A methionine on one of the target's helices lay in the middle of this site, with a lysine about a turn away on either side. The target was a DUF1987 domain-containing protein from Bacteroidota, possibly a single domain of it, and the binder was a 94-residue minibinder. All structures here were modelled, and every effect on binding is a prediction drawn from them, not a measurement.

Target sequence: MENYSLEASPKTPEIKFDLKQGSLQIKGWSVPENALEFYIPLMDALDKYADIAKPTTKVNIELEYFNTSTSKSIMGVLKKLERIHNGGSEVTVNWHYDKDDEDMLQAMEDYKQVVNIPIQGIVIPDKN

Starting binder: SNGGVKLTPVVTLTVENQDVAKAIKGDVEDVKDDMYDMLDMRSDDELENPGLLERIAKFFQRMAENLAREFEYEFKDIPGLVIKIDAILKVERL

Computed backbone of the complex, before any changes:
């Protein structure tokens, strides 16, 4: 069982998925040229993880910005996590956002309205 | 079966520039396909829940609004360009 990780680029986030610990981190900017193609390997990793899901699954979404094509992929990720949650893993999603980023907060609220897994907002501290 | 309701995603594009309209039409139609995919993932019981249907409709209307803003930025060199994308979920009682 292999972990999935990908380094960040200017247009794509860092992804760290530890399938043995049940932790997923998506961090940075997501404006890929082809969001479907970029996120397919993560979708495949989530499918593999679903068969061996740990008792808890911790997800950290730390996206500073994402475009609409990414929003479709995020929904796909959340639906796979919902399946994992319904399968018995305690899934929690921590959604990180800057306190002034009304668009990112609204995006979290939108997803919360249409999925059945816990999504918790984490306000990113101010930078000095 | 949706228990006596027919659910129809409708996505409309309003822009007075035919070259822009042609360029983005595929992405606009994808919103409609995404709405169908969301509905297909739901059980019949969920699709009879008016509150959930309203939340799904709002989710896609916001996606459509965001897409329109993204295209306005992409085509920012065209003065006075306004792009409006509406995504609605029509509910018909049978």
């Amino acid at each position: 069982m292999e972990n999935y990780s990908l380094e960040a680029s200017p247009k794509t986030p860092e992804i760290k998925f530890d399938l043995k610990q049940g932790s997923l981190q998506i961090k940075g900017w997501s404006v890929p040229e082809n969001a479907l193609e970029f996120y397919i390997p993560l979708m495949d990793a989530l499918d593999k993880y679903a068969d061996i899901a740990k008792p808890t699954t911790k997800v950290n979404i730390e996206l500073e910005y994402f475009n609409t094509s990414t929003s479709k992929s995020i929904m796909g990720v959340l639906k796979k996590l919902e399946r994992i949650h319904n399968g018995g893993s305690e899934v929690t999603v921590n959604w990180h956002y800057d306190k002034d980023d009304e668009d990112m907060l609204q995006a979290m609220e939108d997803y919360k309205q249409v999925v059945n897994i816990p999504i918790q907002g984490i306000v990113i501290p101010d930078k000095n | 079966s949706n228990g006596g309701v027919k659910l129809t995603p409708v996505v409309t594009l309003t822009v007075e520039n035919q070259d822009v309209a042609k360029a983005i039409k595929g992405d606009v139609e994808d919103v409609k396909d995404d709405m169908y995919d969301m509905l297909d993932m739901r059980s019949d019981d969920e699709l009879e829940n008016p509150g959930l249907l309203e939340r799904i409709a709002k989710f896609f209307q916001r996606m459509a609004e965001n897409l329109a803003r993204e295209f306005e930025y992409e085509f920012k060199d065209i003065p006075g360009l306004v792009i409006k994308i509406d995504a609605i979920l029509k509910v018909e009682r049978l």

The binder's first helix lay along the target's Lys72, Met75 and Lys79, while its third ran from the target's Gln113 and Val114 across to Thr68. Each mutant was made from, and compared with, the best design so far, called the template.

The first mutant was Arg42→Lys + Leu52→Phe + Glu70→Asp. The binder's loop residue Arg42 had hydrogen-bonded to the backbone of the target's Val114. On the third helix, Leu52 had grazed the target's Gln113, and Glu70 had rested against Asn67 and Thr68, hydrogen-bonding to the latter. Swapping in these changes left a weaker predicted binder. Lys42 kept the backbone bond and added a salt bridge to the target's Glu82, while Phe52 remained peripheral. Asp70 retained the hydrogen bonds but lost the packing, perhaps through shorter reach, though no change could be blamed alone.

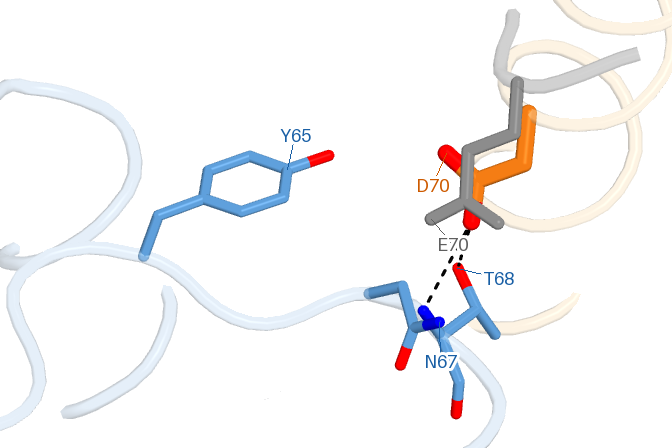
Glu70→Asp beside the target's Tyr65, Asn67 and Thr68, with the old side chain gray, the new one orange and target residues blue. Dashes in these pictures mark polar contacts in a single prediction; a bond that most other predictions lack is treated as absent in the text.

Next came Phe59→Leu + Glu70→Leu. Phe59, on the binder's third helix, had nestled among the target's Met75, Asp110, Tyr111 and Val114, and Glu70 had held Thr68. Applied to the template, the pair strongly disfavored predicted binding. The model could not place this mutant reliably. Leucine offers less surface than phenylalanine and lacks glutamate's hydrogen-bonding oxygens, so either loss could have mattered.

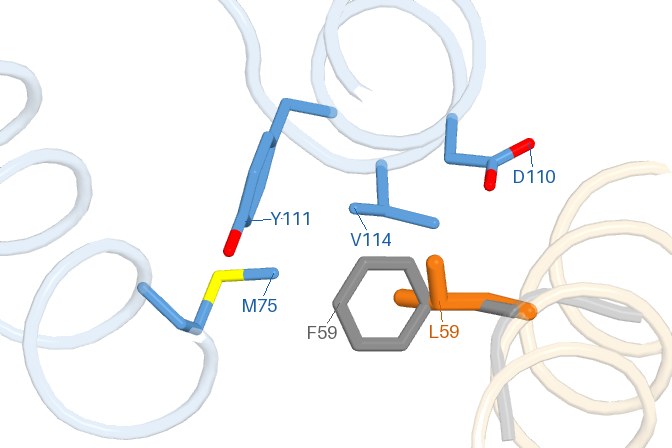
Phe59→Leu laid onto the earlier design's pose, with the target's Met75, Asp110, Tyr111 and Val114.

Met38→Ile altered a first-helix residue that had spanned the target's Met75 and Val114. The prediction: a worse binder. Ile38 touched only Met75, suggesting that in this template the shorter, branched side chain left Val114 less well covered.

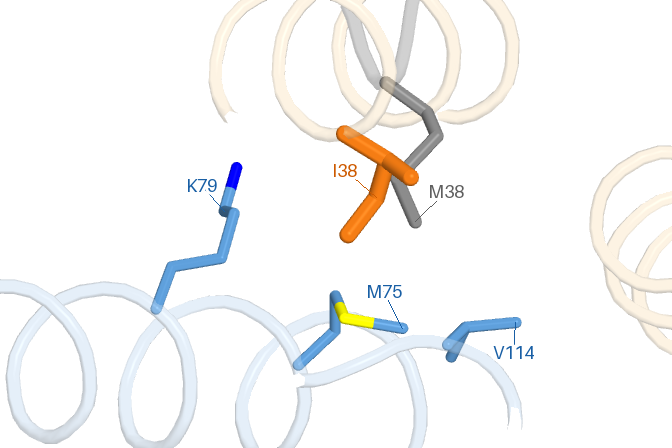
Met38→Ile with the target's Met75, Lys79 and Val114.

Asp30→Trp + Met38→Leu + Ile56→Tyr involved both contacting helices. Asp30 had skimmed the target's Lys72, Met38 had spanned Met75 and Val114, and Ile56, on the third helix, had hardly reached Val114. Swapping these in gave a stronger predicted binder, which became the template. Trp30 found no stable partner, but Leu38 lay against the target's Lys72 and Met75, and Tyr56 covered Val114. The binder's Asp37 also gained contact with Lys72, and its Met41 with Met75 and Gly76. The first helix may have seated more closely, although credit could not yet be divided.

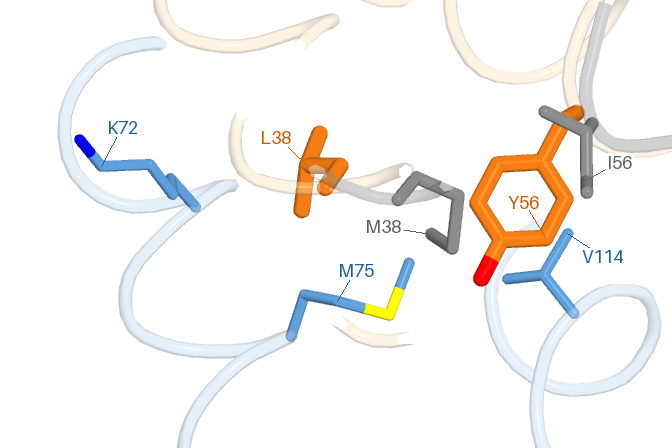
Met38→Leu and Ile56→Tyr with the target's Lys72, Met75 and Val114.

Asp34→Asn + Arg42→Gln replaced two charged residues. Asp34, on the first helix, had formed a salt bridge with the target's Lys72. Arg42 now paired with the target's Glu82 and bonded to the Val114 backbone, while lying against the like-charged Lys79. On this template, the changes heavily disfavored modelled binding. Asn34 still touched Lys72, and Gln42 only hydrogen-bonded to Lys79. Neutral amides cannot form salt bridges, and losing these was a plausible cause.

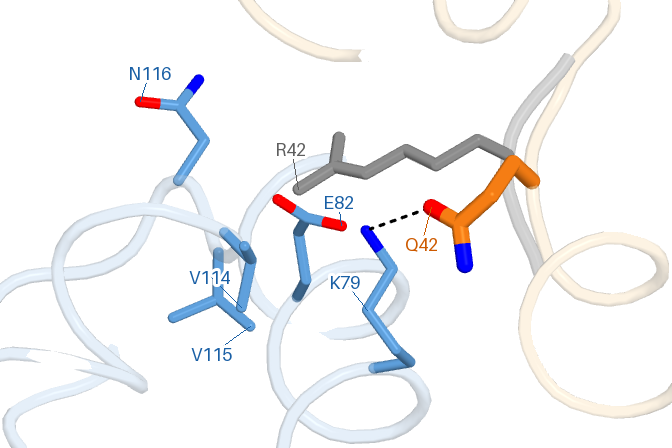
Arg42→Gln with the target's Lys79, Glu82, Val114, Val115 and Asn116.

Arg42→Phe changed that loop residue alone, with its links to the target's Lys79, Glu82 and Val114. The computed result: a worse binder. Phe42 made no lasting target contact, and the binder's Phe59 lost touch with Val114. A new salt bridge from the binder's Glu46 to Lys79 apparently did not compensate for trading arginine's polar bonds for an unseated ring.

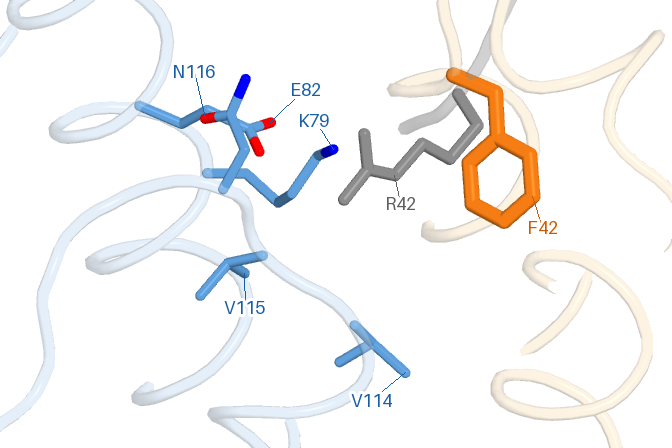
Arg42→Phe with the target's Lys79, Glu82, Val114, Val115 and Asn116.

Tyr56→Ile restored the starting residue where tyrosine had covered the target's Val114. Swapping it in left a weaker predicted binder. Ile56 only brushed Val114, while the binder's Asp37 and Leu38 lost contact with Lys72, and its Met41 with Met75. This isolated a benefit from Tyr56, whose longer ring probably both reached Val114 and helped position the first helix.

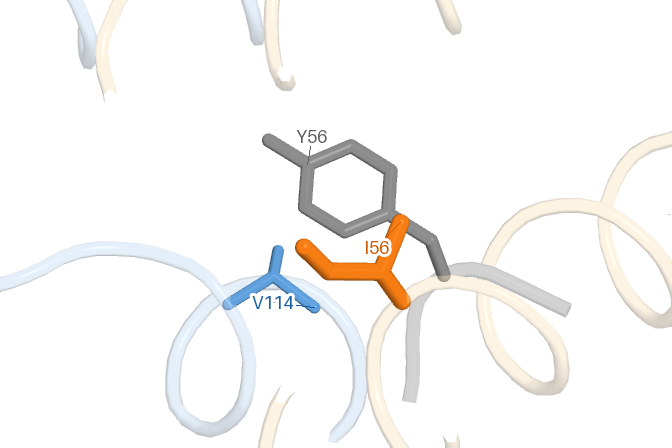
Tyr56→Ile beside the target's Val114.

Glu70→Thr shortened the residue that had touched the target's Asn67 and bonded to both the backbone and side chain of Thr68. Applied to the template, it sharply disfavored predicted binding. Thr70 kept only the side-chain bond, and the binder's Leu67 no longer leaned on Thr68. Glutamate's length and carboxylate together seemed to secure this end of the interface.

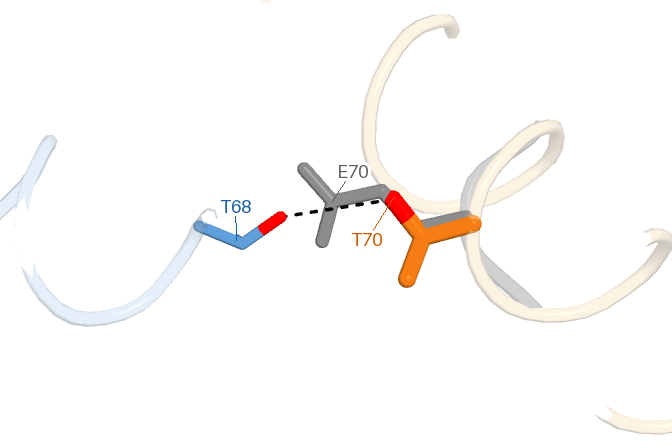
Glu70→Thr at the target's Thr68, with the old binder laid onto the new pose.

In Leu38→Ile + Leu52→Met, the outgoing Leu38 had contacted the target's Lys72 and Met75, and Leu52 had only grazed Gln113. The model's verdict: a better binder, and the new template. Ile38 kept the same partners, while the flexible Met52 reached the target's Val114. The binder's Glu46 paired with Lys79, its Arg55 added a hydrogen bond to Gln113, and its Arg42 lost the salt bridge to Glu82. Isoleucine at 38 may have been acceptable now because Tyr56 and Met52 covered Val114, but neither change was tested separately here.

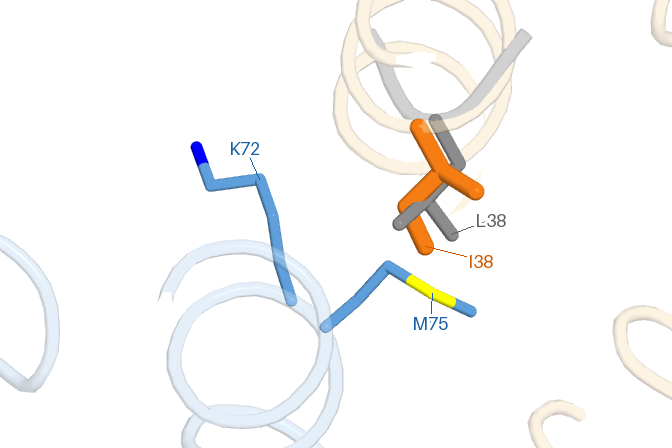
Leu38→Ile with the target's Lys72 and Met75.

Arg42→Phe was then tried on this template, where the arginine made only glancing contact with the target's Lys79. Swapping it in produced a stronger predicted binder, which was carried forward. Phe42 settled against the target's Met75, Lys79 and Val114. The earlier template had differed only at positions 38 and 52, so those changes probably left arginine with little to lose and gave the ring somewhere to sit.

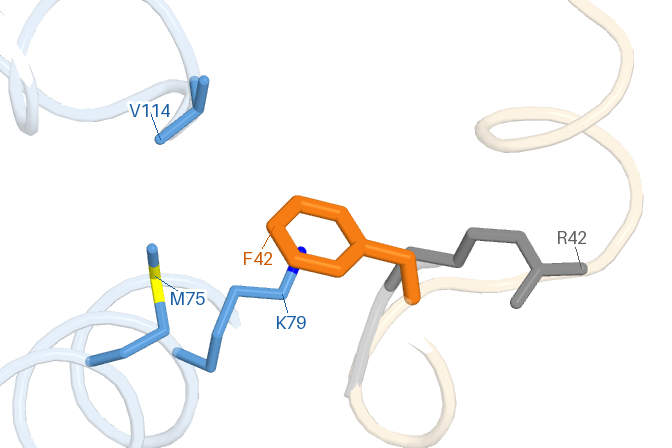
Arg42→Phe with the target's Met75, Lys79 and Val114.

Met41→Gln + Met52→Phe + Arg62→Gln followed. Met41, on the first helix, had stretched across the target's Lys72, Met75, Gly76 and Lys79, and Met52 had touched Val114. Arg62, on the third helix, had lain against the target's Gln106 and formed a salt bridge with Asp110. Together the changes greatly disfavored computed binding, and no dependable arrangement emerged. A polar amide on a greasy patch, a bulkier residue near Val114 and a missing charge were all possible causes.

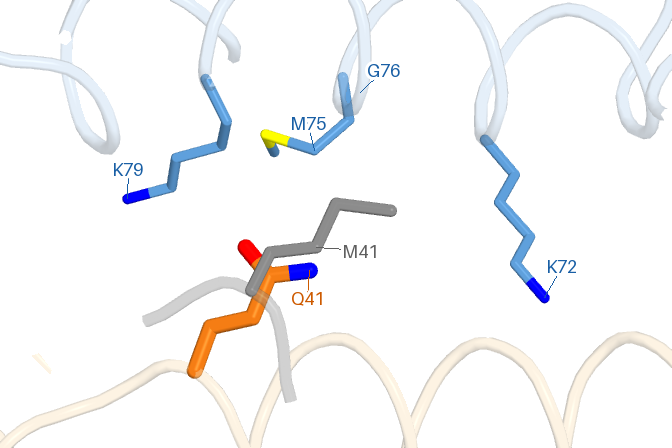
Met41→Gln with the target's Lys72, Met75, Gly76 and Lys79.

Phe59→Met + Arg62→Tyr replaced the ring among the target's Met75, Asp110, Tyr111 and Val114, along with the arginine paired to Asp110. The prediction: a far worse binder. Met59 kept the same neighbors, while Tyr62 touched the target's Asp103, Gln106 and Ala107 and bonded to the Asp103 backbone. These new contacts presumably could not make up for the lost salt bridge, the lost ring at 59, or both.

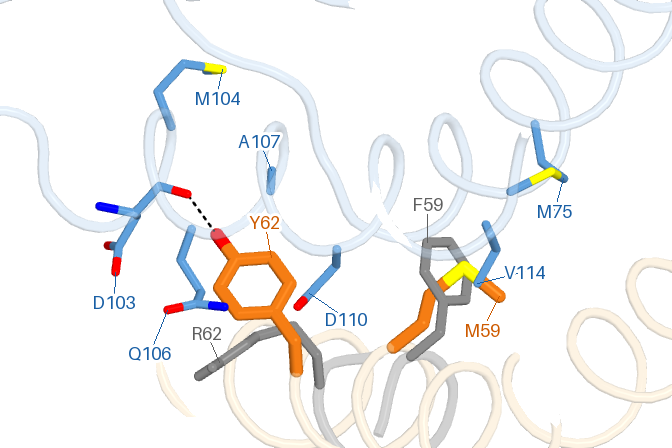
Phe59→Met and Arg62→Tyr with the target's Met75, Asp103, Met104, Gln106, Ala107, Asp110 and Val114.

In Ile38→Phe + Glu46→Lys, Ile38 had sat against the target's Lys72 and Met75. Glu46, on the second helix, had paired with the target's Lys79 while lying near the like-charged Glu82. Swapping in both left a much weaker predicted binder. Phe38 kept its partners, Lys46 found none that lasted, and the binder's Met41 and Phe42 lost contact with Gly76 and Lys79 respectively. Crowding by the ring or the charge reversal could have loosened this region.

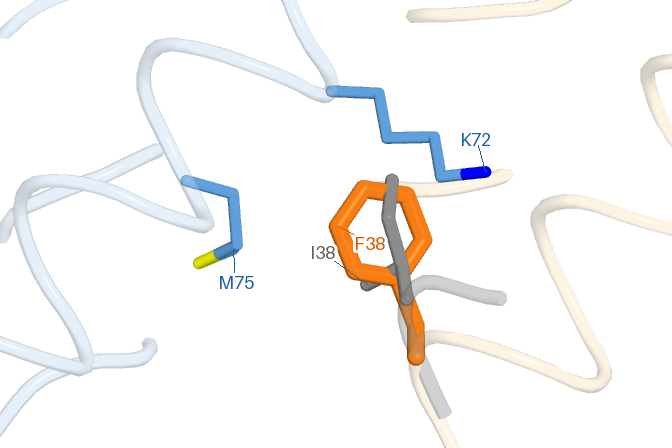
Ile38→Phe with the target's Lys72 and Met75.

Arg55→Gln changed a third-helix residue that had rested on the target's Gln113 and hydrogen-bonded to its backbone and side chain. Applied to the template, it was about neutral for predicted binding, and Arg55 stayed. Gln55 kept the packing without the hydrogen bonds, which perhaps added little because water could satisfy the same groups.

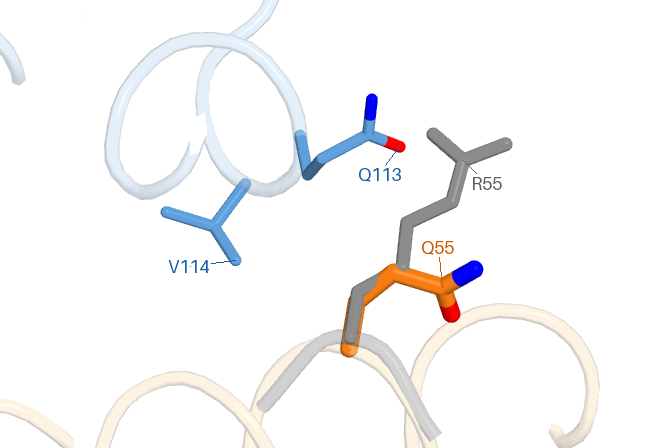
Arg55→Gln with the target's Gln113 and Val114.

Arg62→Leu tested on its own the residue that had contacted the target's Gln106 and Asp110. The modelled outcome: a worse binder. Leu62 scarcely reached Asp110 and could not pair with it, suggesting that this position needed length and positive charge.

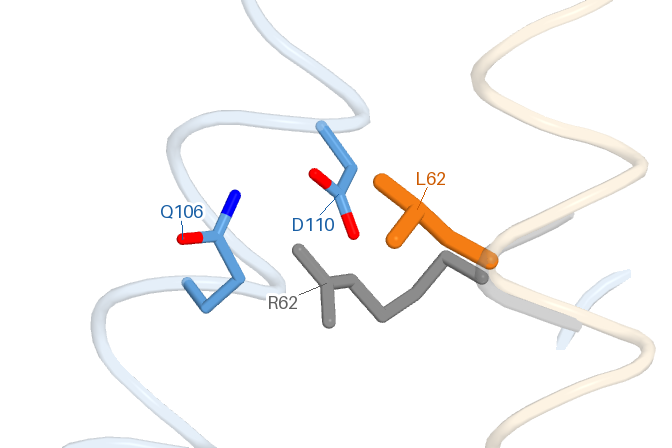
Arg62→Leu with the target's Gln106 and Asp110.

Trp30→Leu + Phe59→Ala + Glu70→Ala shrank three side chains. Trp30 had lacked a steady partner, Phe59 had sat among the target's Met75, Asp110, Tyr111 and Val114, and Glu70 had contacted Asn67 and Thr68. Swapping these in left a far weaker predicted binder, with no trustworthy placement. The alanines were the likelier culprits, since they stripped away side chains that had engaged the target.

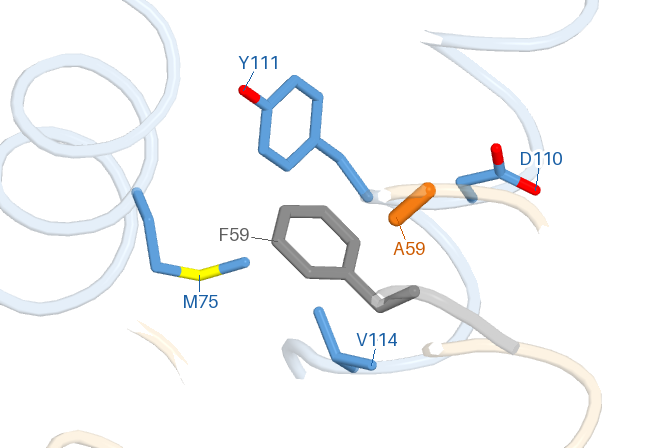
Phe59→Ala with the target's Met75, Asp110, Tyr111 and Val114.

The best design overall carried Asp30→Trp + Met38→Ile + Arg42→Phe + Leu52→Met + Ile56→Tyr relative to the start. It was predicted to bind far better than the starting binder, with a confidently modelled interface.

Final binder: SNGGVKLTPVVTLTVENQDVAKAIKGDVEWVKDDMYDILDMFSDDELENPGMLERYAKFFQRMAENLAREFEYEFKDIPGLVIKIDAILKVERL

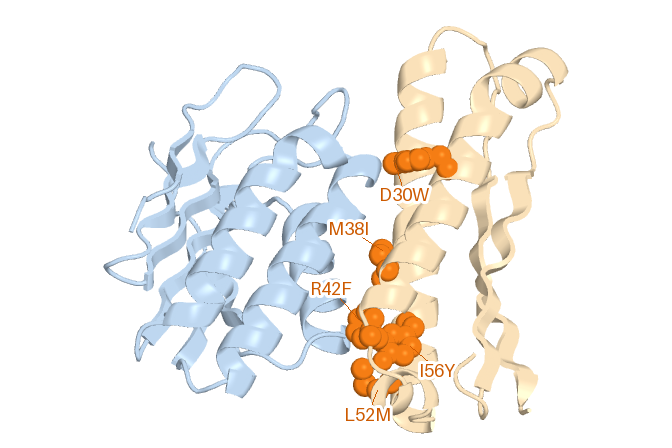
The whole final complex, with the target pale blue, the binder pale orange and side chains that differ from the start as orange spheres.

The predictions favored hydrophobic cover over the target's Met75 and Val114, supplied by the binder's Ile38, Met41, Phe42, Met52, Tyr56 and Phe59. Tyr56 and Phe42 were supported by single changes, though Phe42 helped only with Ile38 and Met52 present. Every mutant replacing Phe59 fared far worse, but always alongside other changes. Around this core, the models favored a long acidic residue at binder position 70 for the target's Thr68, and a long basic one at 62 for Asp110. Acids at 34, 37 and 46 complemented the target's Lys72 and Lys79, although their individual worth was not isolated. Position 55 tolerated glutamine, and Trp30 showed no clear role.

The predictions argued against shortening the side chains at 56, 62 or 70 and, less certainly, against removing the ring at 59 or the acids facing the lysines. They also argued against judging positions 38 and 42 apart from their neighbors, since the same residue could appear in a worse design on one template and a better design on another.